# Nanobody substitutions against a Prevotellaceae GIY-YIG domain-containing protein

The target is a GIY-YIG domain-containing protein from Prevotellaceae.

Target sequence, possibly a single domain: MIQVFANMKRPVGLRRIILQQNQQTANMKKNCWVYILKNKTGEFIIGFSLDMDKKFTEISTRKEKLYYLRPFEEPFDGLAHKHLLDSLSQETISFLVQRNREQTEIYKEVFQKTQ

Starting nanobody, numbered sequentially along the chain: QVQLQESGGGLVQAGGSLRLSCTTSGRTSSIYVISWFRQAPGEEREFVGAISVEYDLTDYADSVKGRFTISRDNAKNTFYLQMNSLKTEDTAVYYCAAQRGYRGRQGRYYDYWGQGTQVTVSS

Co-folded model of the target and the binder:
Amino acid sequence: MIQVFANMKRPVGLRRIILQQNQQTANMKKNCWVYILKNKTGEFIIGFSLDMDKKFTEISTRKEKLYYLRPFEEPFDGLAHKHLLDSLSQETISFLVQRNREQTEIYKEVFQKTQ
Amino acid sequence: QVQLQESGGGLVQAGGSLRLSCTTSGRTSSIYVISWFRQAPGEEREFVGAISVEYDLTDYADSVKGRFTISRDNAKNTFYLQMNSLKTEDTAVYYCAAQRGYRGRQGRYYDYWGQGTQVTVSS
């Protein structure tokens, strides 16, 4: 295969943009994440993960729905956020989930594979 | 009720090392973060570092990064502060403290405190 056809030929700016986007995705996966699931009895459950890529796979395998994602560069900030959410009522969590729906779908793209 | 007991303080020369221990007892299942603080005479109590009980995450004040390490035993009831490359400014009473959630580094957020152990670093 000619290197030109393999997208490495040109333009240099396009390759740099593609690499930068991939680096941003890899950096986002290094964050810790606070997430919210809804268990089979309908209750929201707040989680914290240092490896959200692995956790996302587990959630998918268990057929649990993912309602909220928020990244933190500093893990203790994420831990503080998780414990704050743990203190809230289910009604308040439902409101939070609704208001963050769009952002959560954007964050899911970090972990989803392209078909 | 949770009790915390520090031990391992003492006199050490600058450049030396010392390991402090914090043993926890009581209803420890409610404890999420264990931290070390220090206080020199006439100074405010200063955050040194923290470890999350569930995740083994550690965090350190800038003044001790690279020199101090927090760890725990396999039974998860004793936490250690390994202090290396000690400086005279590390002289203080060292306290361990515990939070039942994590709200931040500030001392007012800690629910339980040990009595402290003196560390003296001589030149």
């Amino acid at each position: 295969m000619i290197q030109v056809f393999a997208n490495m030929k040109r333009p240099v700016g396009l390759r740099r943009i593609i690499l930068q986007q991939n680096q941003q995705t890899a950096n986002m996966k290094k964050n810790c994440w606070v997430y919210i699931l809804k268990n089979k009895t309908g209750e929201f459950i707040i989680g914290f993960s240092l490896d959200m890529d692995k956790k996302f796979t587990e959630i998918s395998t268990r057929k649990e729905k993912l309602y909220y994602l928020r990244p933190f560069e500093e893990p203790f900030d994420g831990l503080a956020h998780k414990h704050l959410l743990d203190s809230l009522s289910q009604e308040t969590i439902s409101f939070l989930v609704q208001r963050n729906r769009e952002q959560t779908e954007i964050y899911k793209e970090v972990f989803q594979k392209t078909q | 009720q949770v009790q915390l007991q520090e031990s391992g303080g003492g006199l050490v020369q600058a450049g030396g090392s010392l390991r402090l221990s914090c043993t926890t007892s009581g209803r420890t299942s409610s404890i999420y973060v264990i931290s070390w603080f220090r206080q020199a005479p006439g100074e405010e109590r200063e955050f040194v570092g923290a470890i999350s009980v569930e995740y083994d995450l550690t965090d350190y004040a800038d003044s001790v990064k690279g020199r101090f390490t927090i760890s725990r035993d396999n039974a998860k009831n004793t936490f250690y502060l390994q202090m290396n490359s000690l400086k005279t400014e590390d002289t203080a009473v060292y306290y361990c403290a515990a939070q039942r959630g994590y709200r931040g580094r500030q001392g007012r957020y800690y629910d339980y405190w040990g009595q402290g152990t003196q560390v003296t670093v001589s030149s």

All structures and binding effects described here are computed predictions, not measurements.

## Step 1: Y102P

Versus the parent sequence, here the starting nanobody, the Y102P variant is predicted to be the weaker binder. Y102 sits in the binder's CDR3 and lies against F76, L79 and A80 on a helix of the target. With proline there, the complex cannot be modelled with confidence.

Proline has no large aromatic ring to cover this hydrophobic patch, and it also restricts the loop's backbone. Either could contribute to the loss. Y102 stays.

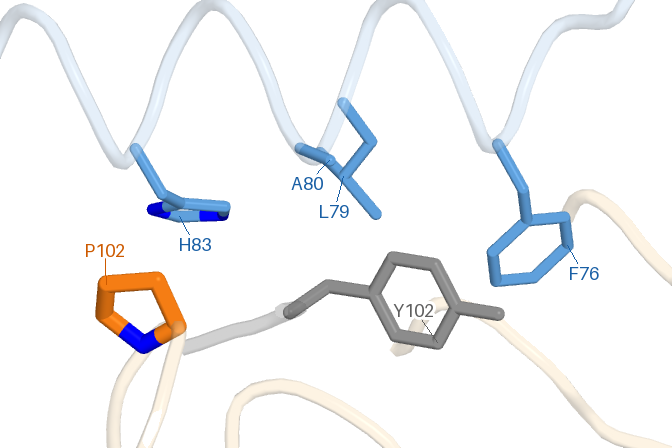
Y102P, with the variant laid onto the parent's pose, showing the old side chain in gray, the new one in orange and target F76, L79, A80 and H83 in blue. Throughout, dashed lines are the polar contacts of just the one model drawn; the text goes by what most predictions agree on, which may be fewer bonds.

## Step 2: Y55H, T58V and Y102G

In this binder, the combination of Y55H, T58V and Y102G is predicted to reduce binding. In the parent's CDR2, Y55 rests on target F48 and L79, while T58 only grazes target F76. The variant has no reliable pose.

Histidine is smaller and more polar than tyrosine, and glycine removes the side chain at 102 altogether. Lost hydrophobic contact is a plausible cause, but the three effects cannot be separated. None of the substitutions is kept.

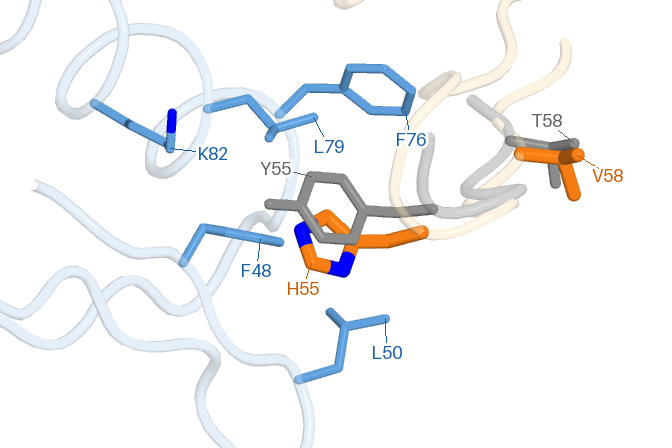
Y55H and T58V, with target F48, L50, F76, L79 and K82.

## Step 3: S52E

When you put S52E into the binder, predicted affinity for the target falls. The small CDR2 serine lies just within reach of target F76 and L79, and the glutamate variant cannot be placed with confidence. A longer, charged side chain may be hard to fit or keep hydrated beside these nonpolar residues. S52 stays.

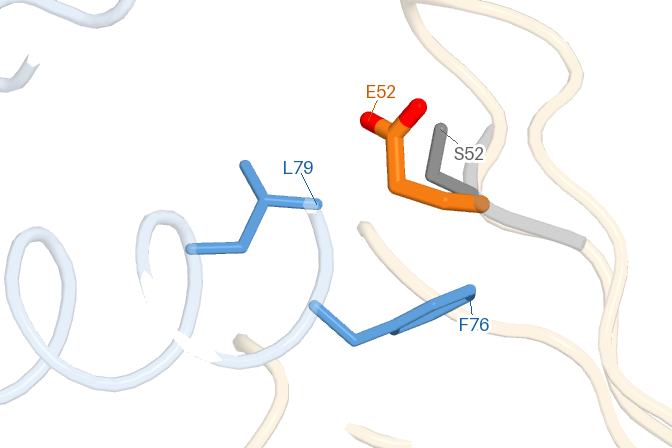
S52E beside target F76 and L79.

## Step 4: I51Y

If I51Y goes ahead, the parent sequence is expected to be roughly matched as a binder of the target. Isoleucine and tyrosine at this CDR2 position both make only marginal contact with target F76, so the ring adds no evident interface. Binder L57 loses its contact with F76 in the variant, without a clear cost. The substitution is not carried forward.

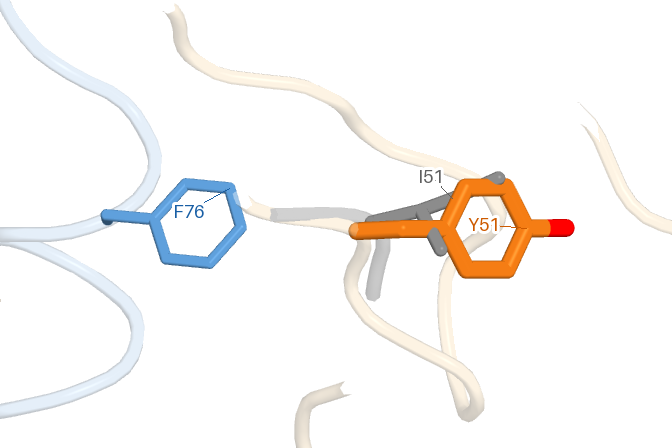
I51Y and target F76.

## Step 5: G101I

Variant G101I is predicted to be affinity-preserving. Glycine at this CDR3 position hardly reaches target H83, whereas isoleucine settles against it, and the backbone of binder Y102 gains a hydrogen bond to the same histidine. The added contacts bring no clear advantage, for reasons the structure leaves open. The parent sequence is unchanged.

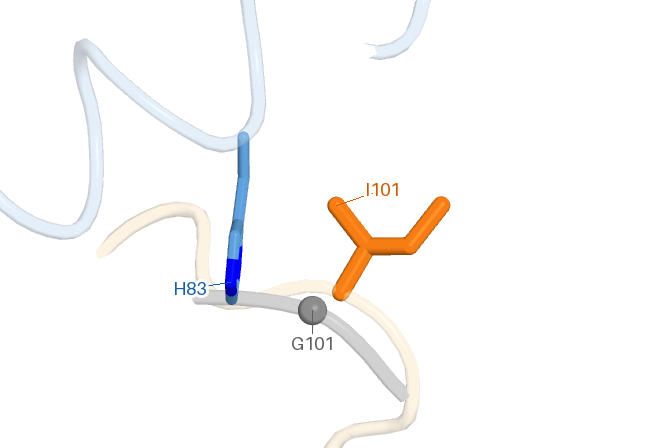
G101I next to target H83.

## Step 6: Y102N

Versus the parent sequence, the Y102N variant is predicted to be the weaker binder. The tyrosine's contacts with target F76, L79 and A80 give way to an uncertain pose. Asparagine does not constrain the backbone as proline does, so the simplest explanation common to both is the loss of the large ring over a nonpolar surface. Y102 is retained.

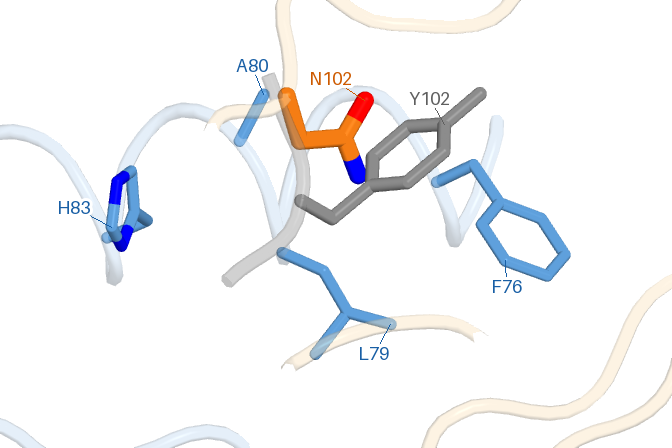
Y102N, with target F76, L79, A80 and H83.

## Step 7: L57F

In this binder, L57F greatly boosts predicted binding. The CDR2 leucine contacts target L50, P75 and F76. Phenylalanine keeps those partners and also reaches target F48 and L79, bridging a strand, a loop and a helix. Binder Y55 gives up its contact with L79.

The broad, flat ring appears to fill this hydrophobic junction more completely than leucine can. L57F is carried forward, and this variant becomes the parent sequence.

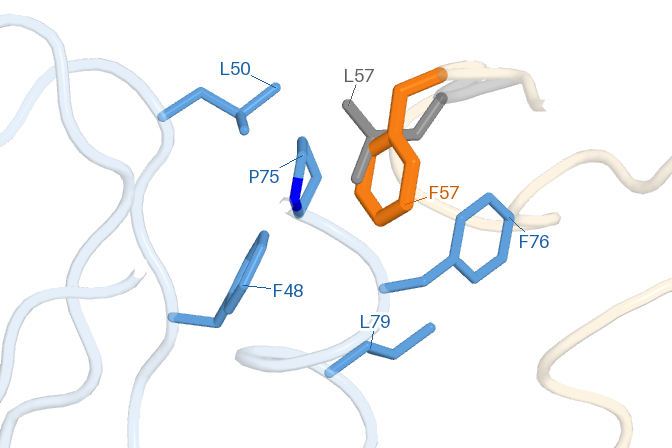
L57F among target F48, L50, P75, F76 and L79.

## Step 8: R108E

When you put R108E into the binder, computed affinity for the target falls. Neither arginine nor glutamate at this CDR3 position makes a persistent contact with the target, so the interface does not explain the result. The charge reversal might act through loop conformation or longer-range electrostatics. The parent sequence is unchanged.

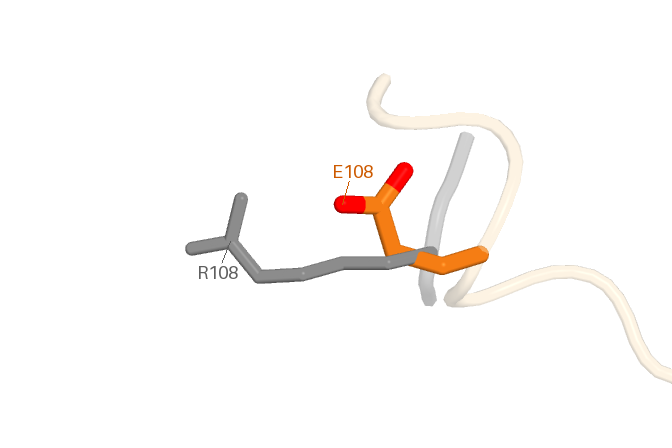
R108E, with no target residue close enough to be drawn.

## Step 9: S52F

If S52F goes ahead, the parent sequence is expected to be by far the better binder. Serine only skims target F76 and L79, and phenylalanine leaves the binder without a dependable pose. A ring would suit those neighbours chemically, yet both it and the charged glutamate fare poorly, which suggests that space at position 52 is limited. Serine stays.

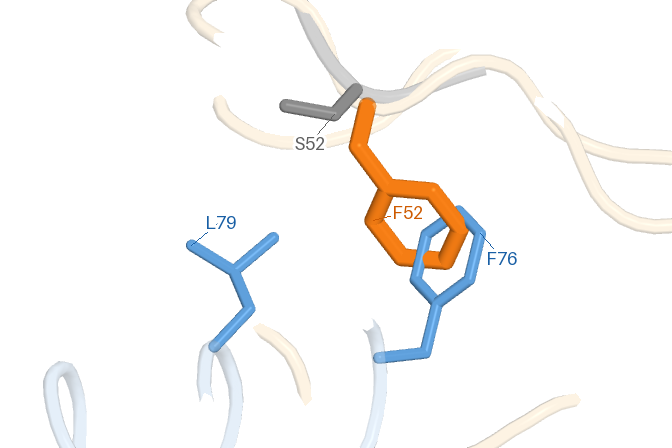
S52F, with the variant laid onto the parent's pose, beside target F76 and L79.

## Step 10: G101Y

Variant G101Y is predicted to be affinity-enhancing. Tyrosine lies against target H83, which glycine scarcely reaches, and the backbone of binder Y102 gains a hydrogen bond to that histidine.

Isoleucine makes the same contacts in step 5 without a gain. An aromatic ring may be the better partner for the histidine ring, although the two substitutions are made in different parents. G101Y joins L57F in the parent sequence.

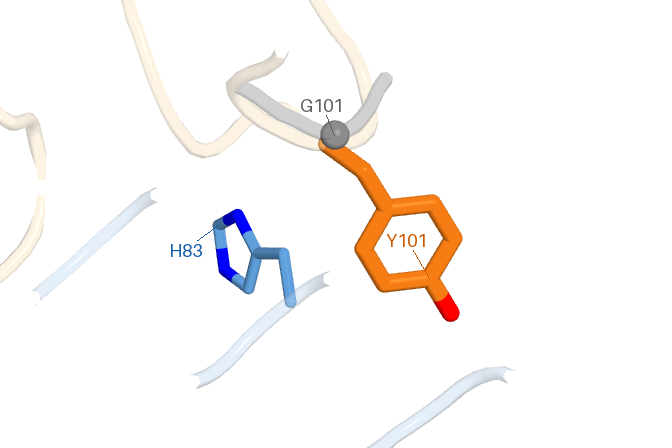
G101Y next to target H83.

## Step 11: Y32W, Y101G and R108E

Versus the parent sequence, the variant with Y32W, Y101G and R108E is expected to be the stronger binder. In CDR1, Y32 contacts target H83, while the larger tryptophan extends along the helix to cover L79 and K82 as well. The return to glycine at 101 gives up most of that position's contact with H83. Position 108 still has no stable partner on the target.

Tryptophan is a plausible source of the gain, since the other two changes look unfavorable in earlier comparisons. No variant isolates Y32W, however, so the credit belongs to the combination. All three substitutions enter the parent sequence.

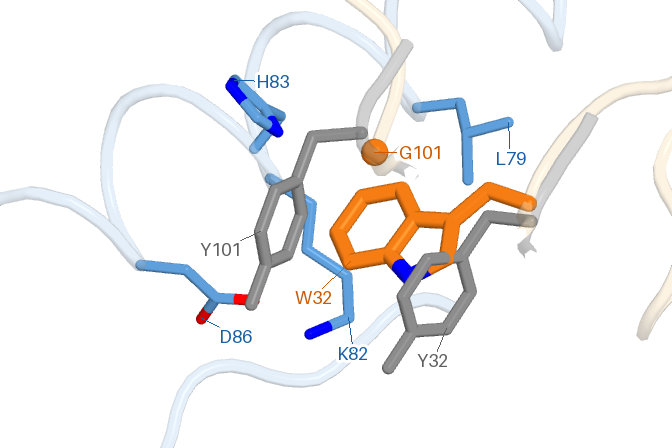
Y32W and Y101G, with target L79, K82, H83 and D86.

## Step 12: W32S, S52I and D59E

In this binder, W32S, S52I and D59E together sharply reduce predicted binding. In the parent, W32 covers target L79, K82 and H83, S52 sits at the edge of target F76 and L79, and D59 in CDR2 leans on F76. The variant yields no trustworthy pose.

Serine removes the broad indole surface, isoleucine adds bulk where room seems scarce, and glutamate lengthens an acidic side chain beside an aromatic ring. Any of these could contribute, and none is kept.

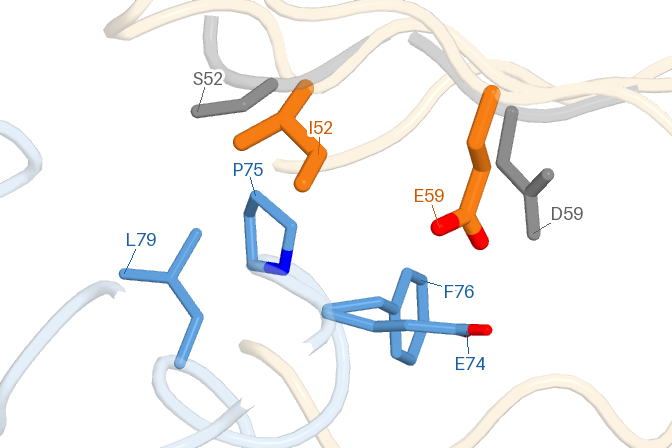
D59E and S52I, with target E74, P75, F76 and L79.

## Step 13: F57D

When you put F57D into the binder, predicted affinity falls steeply. Phenylalanine sits among target F48, L50, P75, F76 and L79, and the aspartate variant cannot be confidently positioned. Those neighbours are all nonpolar, so a short, charged side chain would probably leave the space unfilled and find nothing to offset the cost of shedding water. F57 stays.

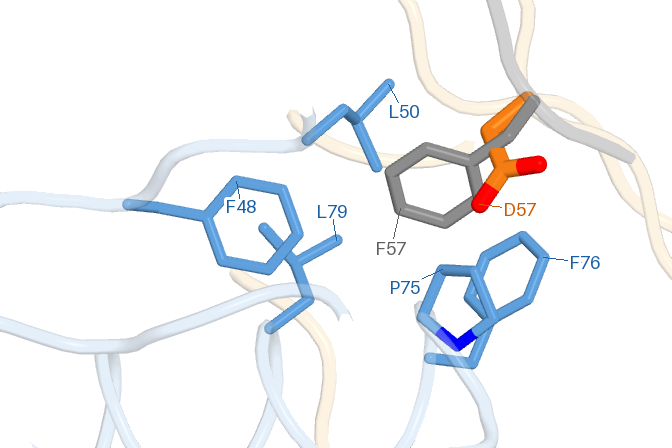
F57D, with the variant laid onto the parent's pose, among target F48, L50, P75, F76 and L79.

## Step 14: W32K

If W32K goes ahead, the parent sequence is expected to remain much the better binder. Tryptophan spans target L79, K82 and H83, whereas lysine holds no lasting contact. Binder A50 also loses target F76, and the Y102 backbone loses its hydrogen bond to H83. New contacts from binder S52 to F76 and from Y55 to L79 do not compensate.

A flexible lysine seems a poor replacement for a flat ring on this helix, and its charge may be unwelcome near target K82. W32 is retained.

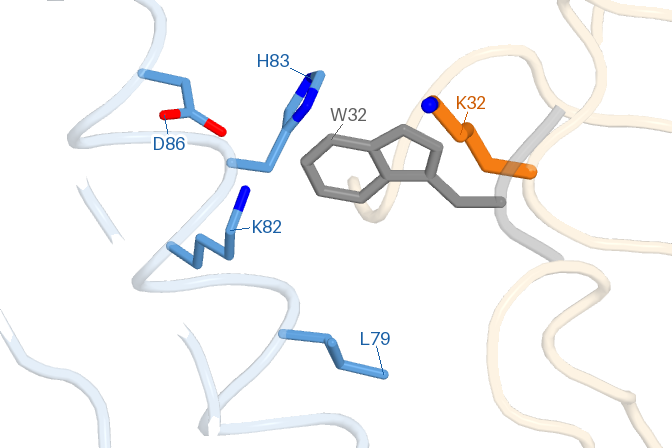
W32K, with target L79, K82, H83 and D86.

## Step 15: R103Y

Variant R103Y is predicted to be strongly affinity-lowering. The CDR3 arginine lies against target H83. Tyrosine contacts target F76 instead, and binder Y55 regains target L79.

Binder residues already surround F76, so another ring there may be worth less than the arginine's contact with H83. Losing a positive charge near target D77 could also matter, although no salt bridge is evident. R103 stays.

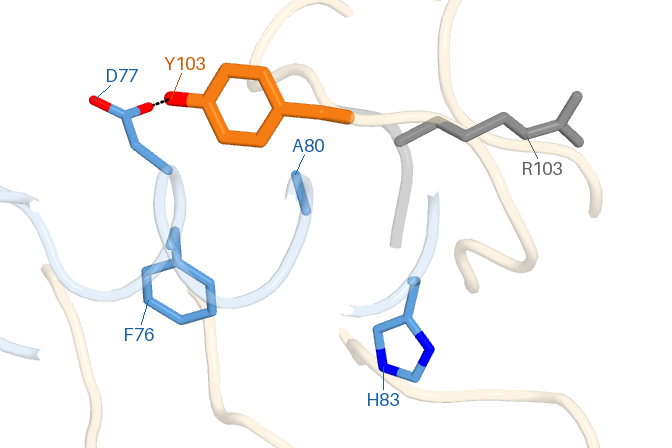
R103Y, with target F76, D77, A80 and H83.

## Step 16: A50F

Versus the parent sequence, the A50F variant is predicted to be a far weaker binder. The CDR2 alanine rests on target F76. Phenylalanine reaches target P75 and L79 too, but the binder shifts its pose. Binder W32 loses target L79 and K82, and binder Y55 trades target F48 for contact with K82 and a hydrogen bond to D86. Binder D59 picks up target L50.

The likely reading is that alanine lets F76 sit close, while a ring displaces the surrounding interface. More contact at one position can come at the expense of the overall fit. A50 is retained.

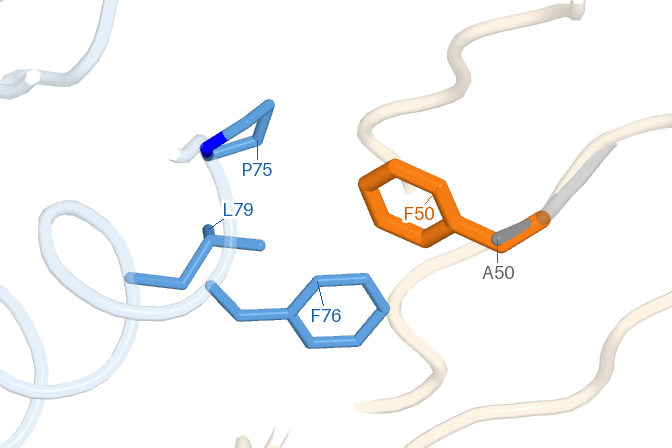
A50F, with the parent laid onto the variant's pose, beside target P75, F76 and L79.

## Step 17: Y102E

In this binder, Y102E greatly reduces modelled binding. Tyrosine covers target F76, L79 and A80 and hydrogen-bonds through its backbone to H83. Glutamate keeps no consistent contact, the pose moves, and binder W32 loses target K82. As with proline and asparagine, removing the aromatic ring appears costly, and a charge is poorly suited to this patch. Y102 stays.

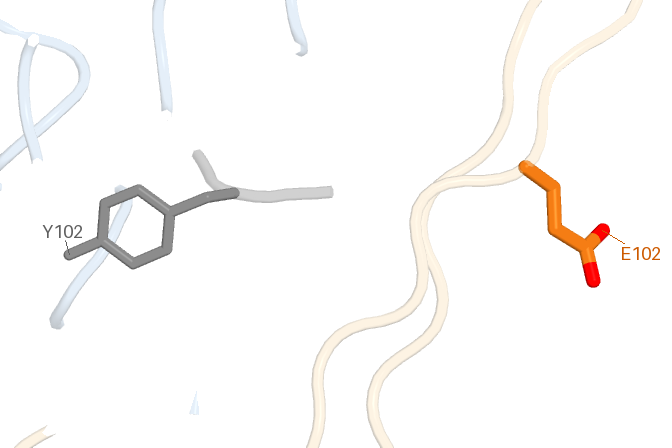
Y102E, with the parent laid onto the variant's pose and no target residue close enough to be drawn.

## Step 18: F57I

When you put F57I into the binder, predicted affinity drops by a large margin. Isoleucine still contacts target L50, P75, F76 and L79 but does not reach F48. Target L79 gains contact with binder Y55 and loses it with W32.

Both leucine and isoleucine miss F48 and fare far worse than phenylalanine. This suggests that hydrophobicity alone is insufficient here, and that the ring's reach and shape matter. F57 is retained.

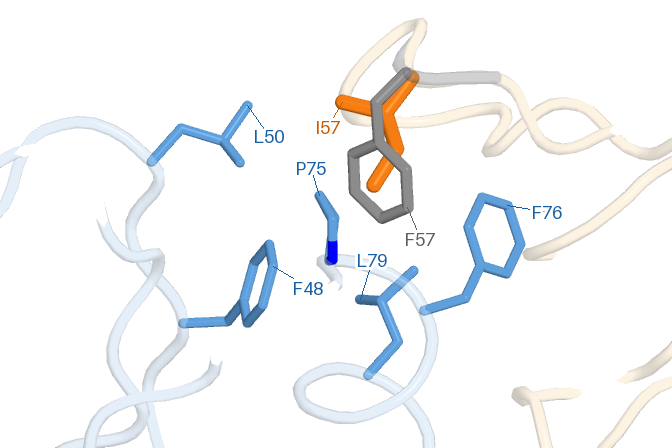
F57I among target F48, L50, P75, F76 and L79.

## The resulting design: Y32W, L57F and R108E

The best design is the variant from step 11, which differs from the start by Y32W, L57F and R108E. It is predicted to bind far better than the starting nanobody, and its interface is modelled with confidence.

Final sequence: QVQLQESGGGLVQAGGSLRLSCTTSGRTSSIWVISWFRQAPGEEREFVGAISVEYDFTDYADSVKGRFTISRDNAKNTFYLQMNSLKTEDTAVYYCAAQRGYRGRQGEYYDYWGQGTQVTVSS

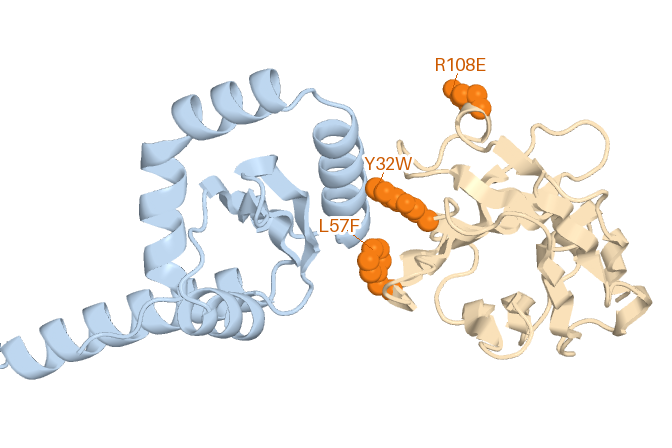
The whole final complex, with the target in pale blue, the binder in pale orange and the side chains that differ from the start as orange spheres.

## What this target wants from a binder

The predictions favor aromatic side chains over the target's helical surface from P75 to H83 and the adjoining F48 and L50. The clearest preference is for phenylalanine at binder position 57, where it spans helix and strand. Tyrosine is favored at 102, over target F76, L79 and A80. Tryptophan at 32 covers target L79, K82 and H83 and is much preferred to lysine, though its advantage over tyrosine is not tested alone.

Around these rings, the predictions favor small residues at binder positions 50 and 52, and arginine over tyrosine at 103. Binder V33 and D59 against target F76, and Y55 against target F48, complete the interface, but none is varied on its own. Tyrosine at 101 helps in one parent and remains untested alongside W32. Binder E108 has no demonstrated benefit and is predicted to be unfavorable when introduced alone.

The predictions argue against smaller or charged replacements at 32, 57 and 102, and against added bulk at 50 and 52. Aromatic rings appear to help only where the interface has room for them.